Designing a nanobody against the ribonuclease P protein of Blochmannia

A lysine projects from a helix of the Blochmannia ribonuclease P protein, with arginines around it and the hydrophobic side chains of a strand close by. Together with a second, largely nonpolar helix face, these form the target site for the nanobody considered here. All structures and outcomes below reflect how a prediction model sees the interface, and none comes from an experiment.

Target sequence: MNRKFLPKRARLLNLNEFIFVFQKPERVKTTGITLFSRSNRLGYPRIGLAISKKYVKYAHERNRIKRHIRETFRTCQHNLLAKDFVLTIRSKEIIYYKNKTLIQELEKLWYHHLC

Starting nanobody sequence: EVQLVESGGGLVQPGGSLRLSCAASGFTISSYDMSWVRQAPGKGLEWIGRISSSGGTDYNPSLESLVTISRDNSKNTLYLQMNSLRAEDTATYYCARMVLEDDYGIVDVDIYWGQGTTVTVSS

Backbone model:
Amino acid sequence: MNRKFLPKRARLLNLNEFIFVFQKPERVKTTGITLFSRSNRLGYPRIGLAISKKYVKYAHERNRIKRHIRETFRTCQHNLLAKDFVLTIRSKEIIYYKNKTLIQELEKLWYHHLC
Amino acid sequence: EVQLVESGGGLVQPGGSLRLSCAASGFTISSYDMSWVRQAPGKGLEWIGRISSSGGTDYNPSLESLVTISRDNSKNTLYLQMNSLRAEDTATYYCARMVLEDDYGIVDVDIYWGQGTTVTVSS
């Protein structure tokens, strides 16, 4: 297993799993990012993304953002509540964040959900 | 340009019925999974149901007896039929195109939303 990537158990993999979160979500926001979450019965956290191509148009910008989301989640996942998370981006502002700022904003979201 | 335009909202009495429409342009609706989603004032999003590209439907279990999703491929239009409406069904109703992308070891759903149409259920 590639240590850079999340294992499949930590990922939302199909549309029904995303819909589960959207049916009755809790929300935490930071500038340009909304983190939807819903308690699961698995005992560990899972993550999926909804990065709008309307706001983050270029693939290289989406890929940069996805990399930082994955890495910050992976680093803290053993301390997160057992919830399914969907991280959404519906703002162009996020594109202009330097990597350090982007990581800081993501960490605020994860720290809200620590055990 | 991908566009979704909902219509058919309005004021309806409790127990009444209403059919919402979603006119799509810039893509063929039968090539995608399409969903209806609603948001009550001050509340979060609630998924209502979807119709797959193959025509199969899937509904939120709490709404399954009250709603029907259909489409007319010749008009590139998605429909939501709602029956036995209650005050708690007051919401803005959106249609959405949802596409999964699996890259970089994490799944992303690309969602296009319409502008919404408002349904008010009130006596």

Residues are numbered consecutively along each chain, without an antibody numbering scheme. The lysine is target Lys66, which initially pairs with binder Asp103 and Asp108 in CDR3, the third binding loop. That loop supplies most of the interface: its Val107 and Val109 form backbone hydrogen bonds with target Leu49, while its Met98, Leu100 and Ile111 meet the helix bearing target Leu15, Phe18 and Phe22. Each change is made to the binder, in the best design so far.

1. Glu101Thr is predicted to be harmless. The CDR3 glutamate forms a salt bridge with target Lys53, whereas threonine only grazes target Lys66. The charge pair appears to contribute little, as is common where water competes for both partners. A change that merely ties is not kept.

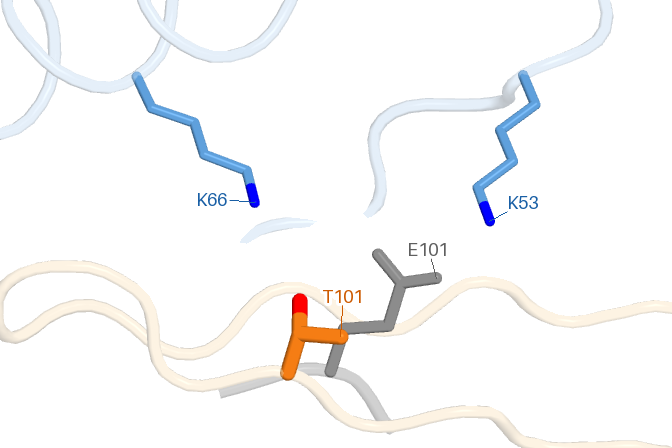
Glu101Thr is shown with the old side chain in gray, the new one in orange, and target Lys53 and Lys66 in blue. Each close-up shows one of several predicted models, with close polar atoms joined by dashes; the text follows the consensus of the predictions, so the two can differ.

2. Ser53Thr leaves the ranking about where it was. This binder position lies in CDR2, and neither side chain makes lasting contact with the target, so the added methyl group has no evident partner. Serine stays.

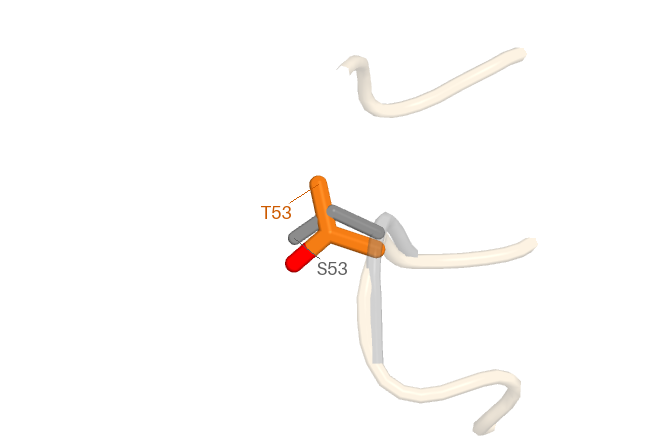
Ser53Thr is shown with the old binder laid onto the new pose and no target residue near enough to draw.

3. With Tyr104Trp, the design ranks lower. The CDR3 tyrosine rests against target Asn63 and has a backbone hydrogen bond to target Arg70. Tryptophan keeps these, hydrogen bonds to Asn63 and spreads over target Lys66, Arg67 and Arg70. Elsewhere, binder Ile106 reaches target Leu6, but binder Asp102 loses its salt bridge to target Arg11. The larger ring may shift the loop at a cost that outweighs the added contact, and it is not kept.

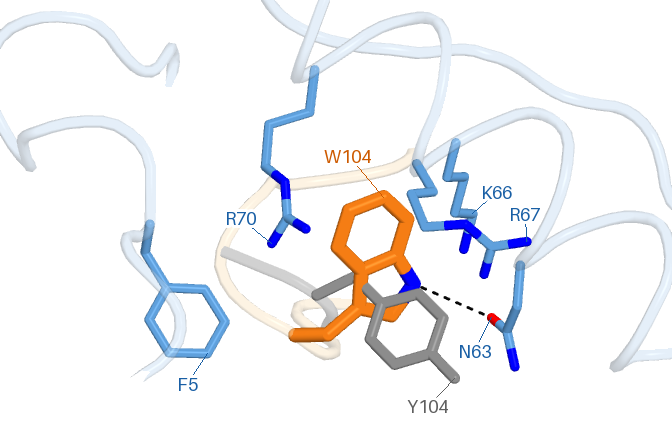
Tyr104Trp is shown with target Phe5, Asn63, Lys66, Arg67 and Arg70.

4. Asp110Arg is neither favored nor disfavored by the calculation. The CDR3 aspartate lies against target Lys53 and forms a salt bridge with it. Arginine still touches that lysine but puts a positive charge near both it and target Arg62. Tolerance of a full reversal suggests that charge matters little here. Aspartate remains.

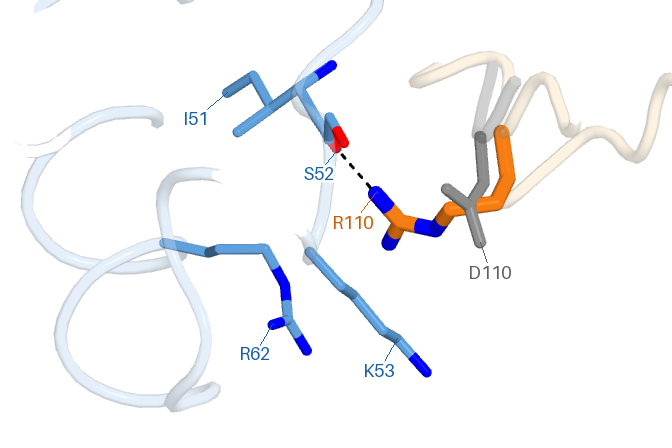
Asp110Arg appears beside target Ile51, Ser52, Lys53 and Arg62.

5. The Val107Tyr design is predicted to bind more weakly. Valine nestles among target Leu12, Leu13 and Phe18. Tyrosine preserves the backbone bond to target Leu49 but touches only Leu13 of that group, and binder Val109 loses contact with target Ala50. The hydrophobic patch seems better suited to a compact side chain, and valine is retained.

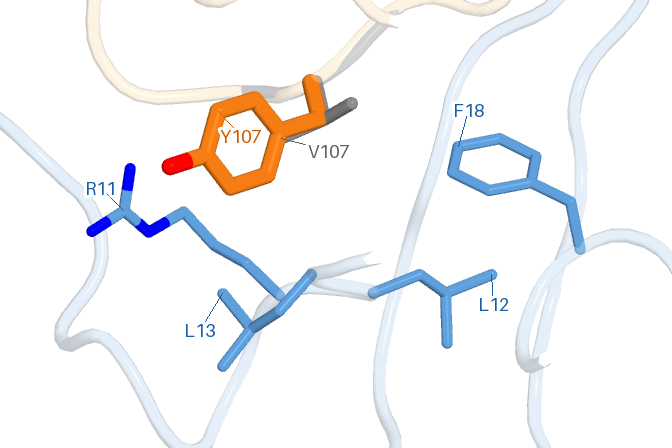
Val107Tyr is shown with target Arg11, Leu12, Leu13 and Phe18.

6. Asp108Val is predicted to be very harmful. Aspartate sits against target Leu49, Ile51 and Lys66, hydrogen bonding to the Ile51 backbone and pairing with the lysine. Valine can make neither polar interaction, which may explain the result, although the model finds no reliable placement from which to read new contacts. The change is dropped.

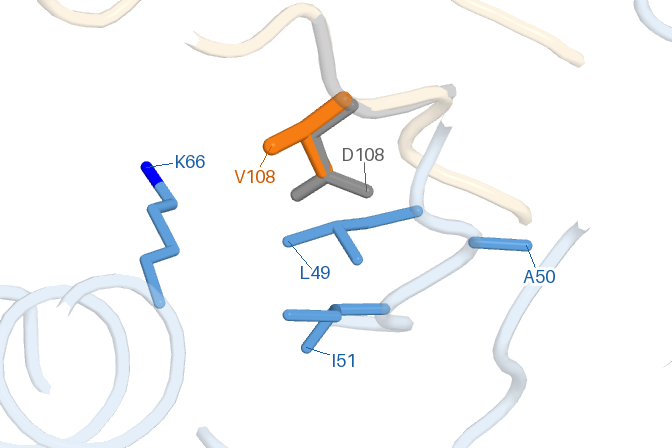
Asp108Val is shown with target Leu49, Ala50, Ile51 and Lys66.

7. Tyr104Thr ranks about level with the best design so far. Threonine gives up the tyrosine's contact with target Asn63 and only brushes target Phe5 and Arg70. Read alongside the tryptophan design, this suggests that the position tolerates losing bulk better than gaining it. Tyrosine stays.

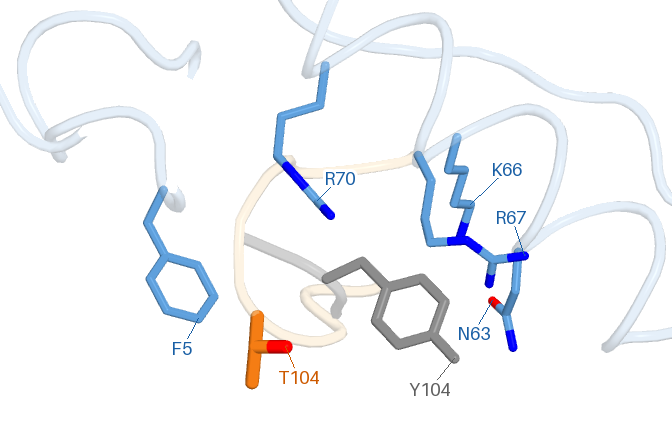
Tyr104Thr appears with target Phe5, Asn63, Lys66, Arg67 and Arg70.

8. Asp108Tyr is strongly disfavored by the calculation. As with valine, the binder cannot be placed with confidence. An aromatic ring is probably too large to reproduce the aspartate's close approach to the backbone of target Ile51, and the starting design stands.

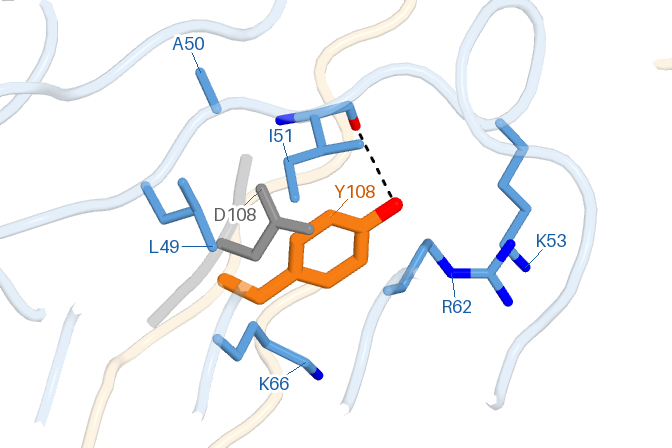
Asp108Tyr is shown with target Leu49, Ala50, Ile51, Lys53, Arg62 and Lys66.

9. The Asp108Asn design is predicted to bind more tightly. Asparagine has nearly the shape of aspartate, and it keeps both the contacts with target Leu49, Ile51 and Lys66 and the hydrogen bond to the Ile51 backbone. The salt bridge to Lys66 disappears, as do the pairing of binder Asp102 with target Arg11 and the packing of binder Asp110 against target Lys53. Shape and hydrogen bonding thus seem more important than charge, though the contacts do not explain the gain itself. This becomes the best design so far.

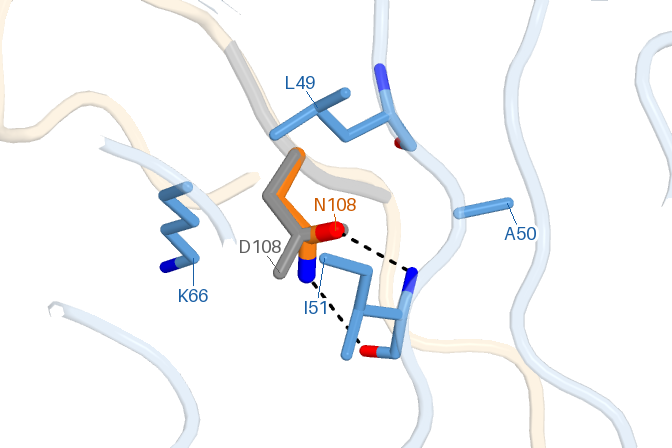
Asp108Asn is shown with target Leu49, Ala50, Ile51 and Lys66.

10. Leu100Tyr is predicted to be helpful. The CDR3 leucine touches target Asn14, Leu15 and Phe18, while tyrosine instead hydrogen bonds to the Leu15 backbone. In the binder's framework, Val37 and Leu45 now meet target Ile19, and Leu45 also reaches target Phe22. Binder Tyr104 loses a hydrogen bond to target Asn63, and binder Asn108 draws away from target Lys66. Closer seating of the framework on the nonpolar helix may outweigh these losses. Tyr100 is carried forward.

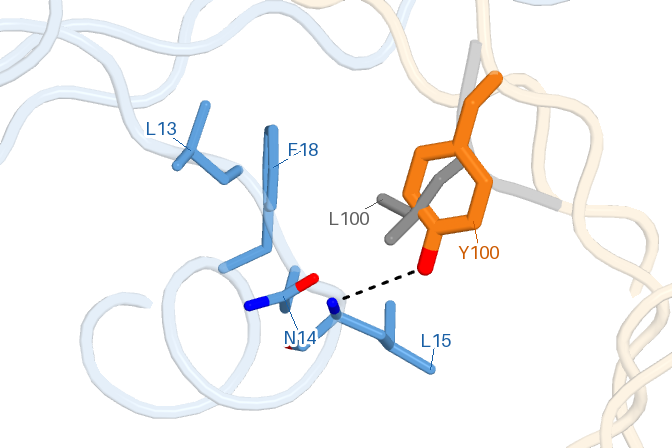
Leu100Tyr appears beside target Leu13, Asn14, Leu15 and Phe18.

11. Ser35Tyr and Val107Phe together rank far lower. In CDR1, tyrosine turns a glancing contact with target Leu15 into a fuller one. Phenylalanine keeps the valine's contact with target Leu13 and its backbone bond to target Leu49. Among other shifts, binder Ile106 trades target Ile47 for Arg70, and binder Asp103 loses a backbone hydrogen bond to target Lys66. Crowding at position 107 would fit the earlier tyrosine result, but neither change is tested alone. Both are discarded.

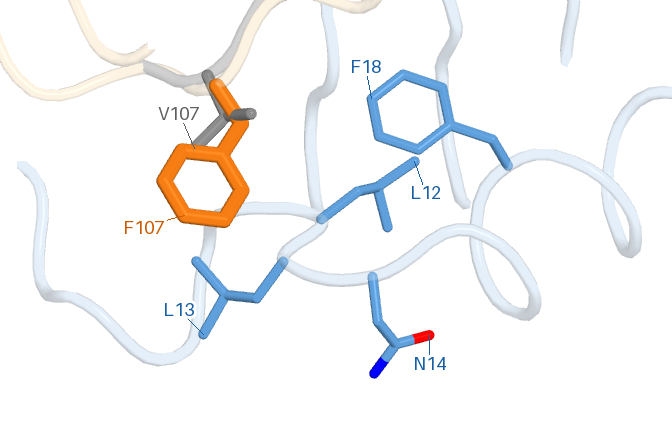
Val107Phe is shown with target Leu12, Leu13, Asn14 and Phe18.

12. The design combining Met98Val and Val109Leu is expected to be a stronger binder. Valine at 98 touches target Leu15, as methionine does. Leucine at 109 keeps target Phe18 and the backbone bond to target Leu49, while exchanging target Ala50 for Leu15. Binder Asn108 and Asp110 regain contact with target Lys66 and Lys53, respectively, though binder Tyr100 loses its hydrogen bond. The two CDR3 changes may fill the space around Leu15 better, and they are kept as a pair, their separate effects unknown.

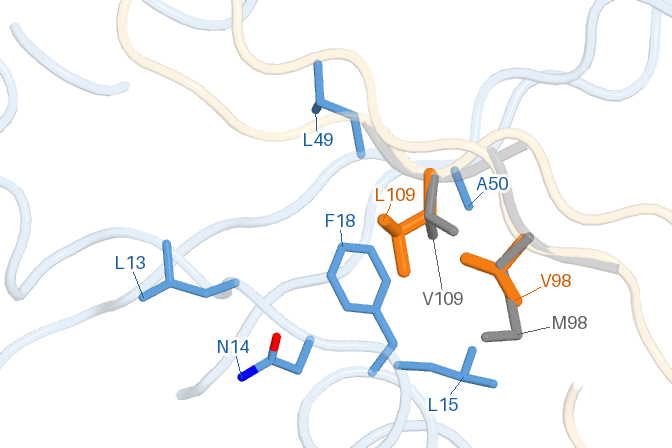
Val109Leu and Met98Val are shown with target Leu13, Asn14, Leu15, Phe18, Leu49 and Ala50.

13. Glu101Asp makes no appreciable difference to the ranking. Glutamate by now pairs with target Arg62, and the shorter aspartate pairs with target Lys66 instead. This basic surface appears to offer interchangeable partners. Glutamate is retained.

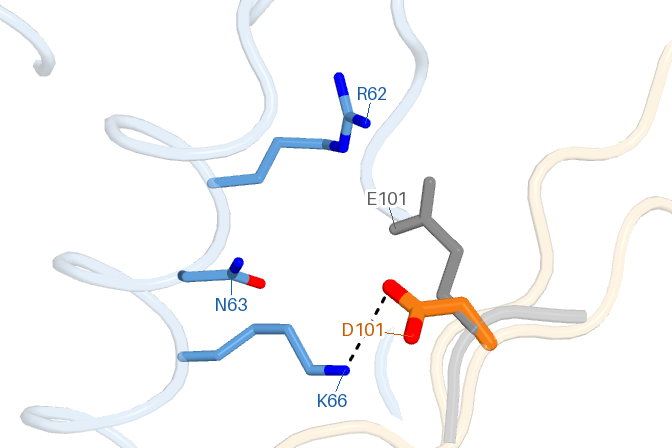
Glu101Asp appears with target Arg62, Asn63 and Lys66.

14. Glu101Ser is predicted to be harmless. Serine forfeits the salt bridge to target Arg62 and scarcely reaches target Lys66, while binder Val107 and Leu109 pick up target Leu12 and Asn14, respectively. Like threonine, it suggests that the position needs no charge. The best design so far is unchanged.

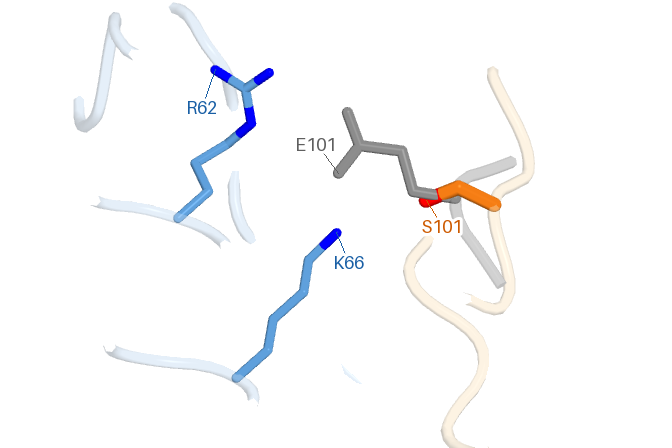
Glu101Ser is shown with target Arg62 and Lys66.

15. With Asp33Glu, the design ranks higher. Neither residue at this CDR1 position touches the target consistently. Elsewhere, binder Tyr100 recovers its hydrogen bond to the target Leu15 backbone, binder Leu109 meets target Ala50, and binder Asp110 swaps a bond to the backbone of target Lys53 for a salt bridge with it. The effect is presumably indirect, and the contacts do not reveal how it arises. Glu33 is carried forward.

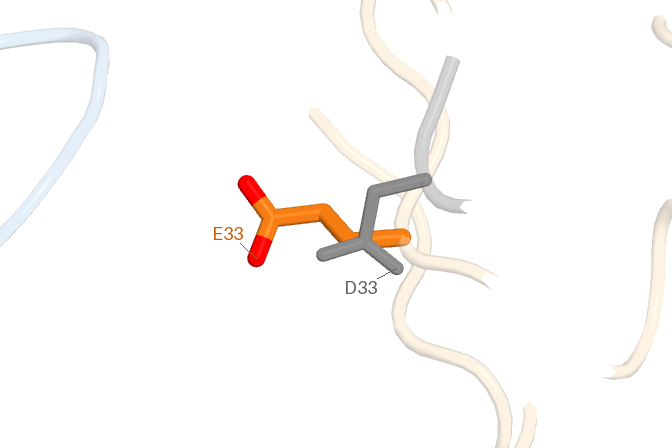
Asp33Glu is shown with no target residue near enough to draw.

16. The Asn108Ile design is expected to be a much weaker binder. Isoleucine still fits against target Leu49, Ile51 and Lys66, but it cannot make the asparagine's hydrogen bonds to the backbone of target Ala50 and Ile51. Binder Glu101 and Asp103 also lose backbone bonds to Lys66, although binder Ile106 gains contacts. Because the local packing survives, the likely cost is leaving polar backbone groups covered without a partner. Asparagine stays.

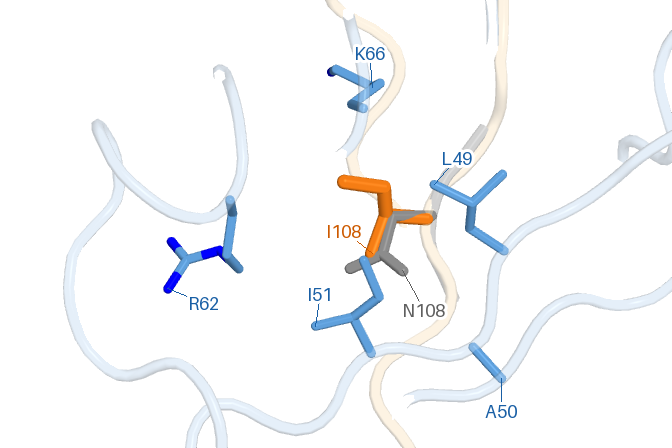
Asn108Ile is shown with target Leu49, Ala50, Ile51, Arg62 and Lys66.

17. Glu101Gln with Leu109Asp is predicted to be severely harmful. Beforehand, the glutamate engages target Arg62 and Lys66, and the leucine lies among target Leu15, Phe18 and Ala50. Afterward, no dependable pose emerges. Since position 101 tolerates other replacements, a charge in the leucine's hydrophobic surroundings is the likelier cause, but this pair cannot establish that. Neither change is kept.

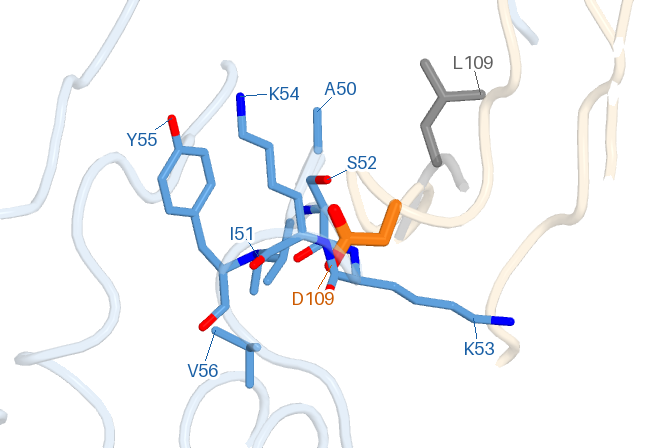
Leu109Asp is shown with the variant laid onto the earlier design's pose, beside target residues Ala50 through Val56.

18. Asp103Lys ranks about the same as the best design so far. Both residues make a backbone hydrogen bond to target Lys66. Such a bond need not depend on the side chain, which may be why this CDR3 position accepts a reversed charge. Aspartate remains.

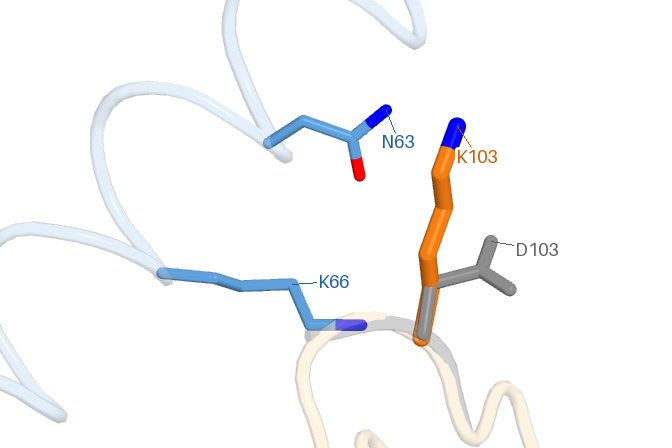
Asp103Lys appears beside target Asn63 and Lys66.

19. Gly105Gln is predicted to be neutral. Glutamine preserves the CDR3 glycine's backbone hydrogen bond to target Arg11 and also lies against that residue. There seems to be room for a side chain but little to gain from this one, so glycine stays.

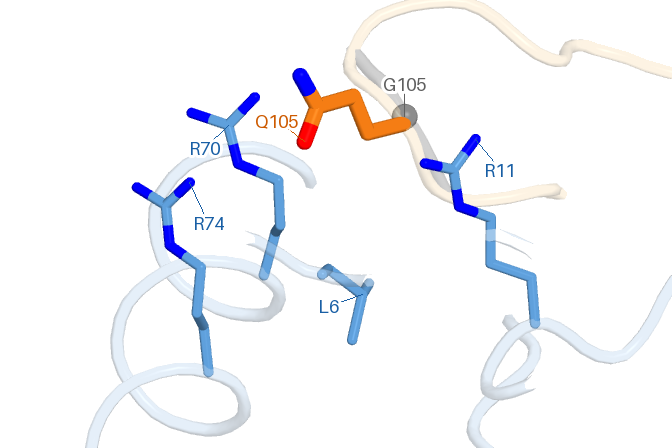
Gly105Gln is shown with target Leu6, Arg11, Arg70 and Arg74.

The best design overall is design 15, which carries Asp33Glu, Met98Val, Leu100Tyr, Asp108Asn and Val109Leu. It ranks far higher than the starting nanobody, and its interface is predicted with confidence.

Final nanobody sequence: EVQLVESGGGLVQPGGSLRLSCAASGFTISSYEMSWVRQAPGKGLEWIGRISSSGGTDYNPSLESLVTISRDNSKNTLYLQMNSLRAEDTATYYCARVVYEDDYGIVNLDIYWGQGTTVTVSS

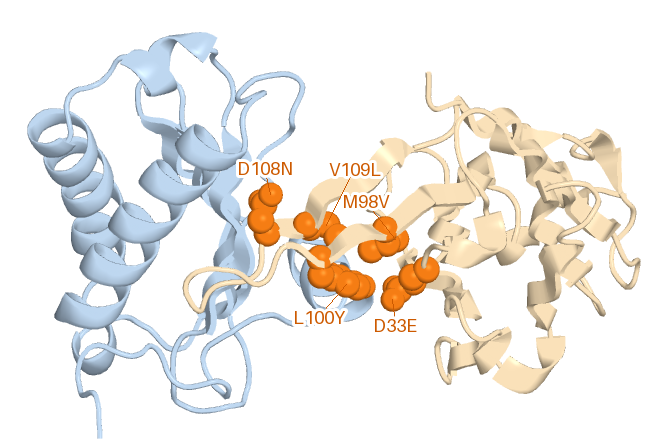
The whole final complex shows the target in pale blue and the binder in pale orange, with side chains that differ from the start as orange spheres.

Against this target, the predictions favor a CDR3 that runs along the target strand, with binder positions 107 and 109 bonded backbone to backbone with target Leu49. Between them, position 108 does best with a small polar side chain that can hydrogen bond to the target backbone: asparagine ranks above aspartate, while valine, isoleucine and tyrosine are strongly disfavored. Position 107 favors compact valine against target Leu13 and Phe18. Around target Leu15, the preferred binder residues are Leu109 together with Val98, and a tyrosine at 100 that can bond to the backbone. Framework Val37, Leu45 and Trp47 cover target Ile19, and binder Glu33 is favored without steady contact of its own.

Although the site is rich in positive charge, the calculation shows little preference for acidic residues at binder positions 101, 103 and 110. What it argues against is a nonpolar or bulky residue at 108, tyrosine at 107 and tryptophan at 104. On the weaker evidence of paired changes, phenylalanine at 107 and aspartate at 109 are also best avoided.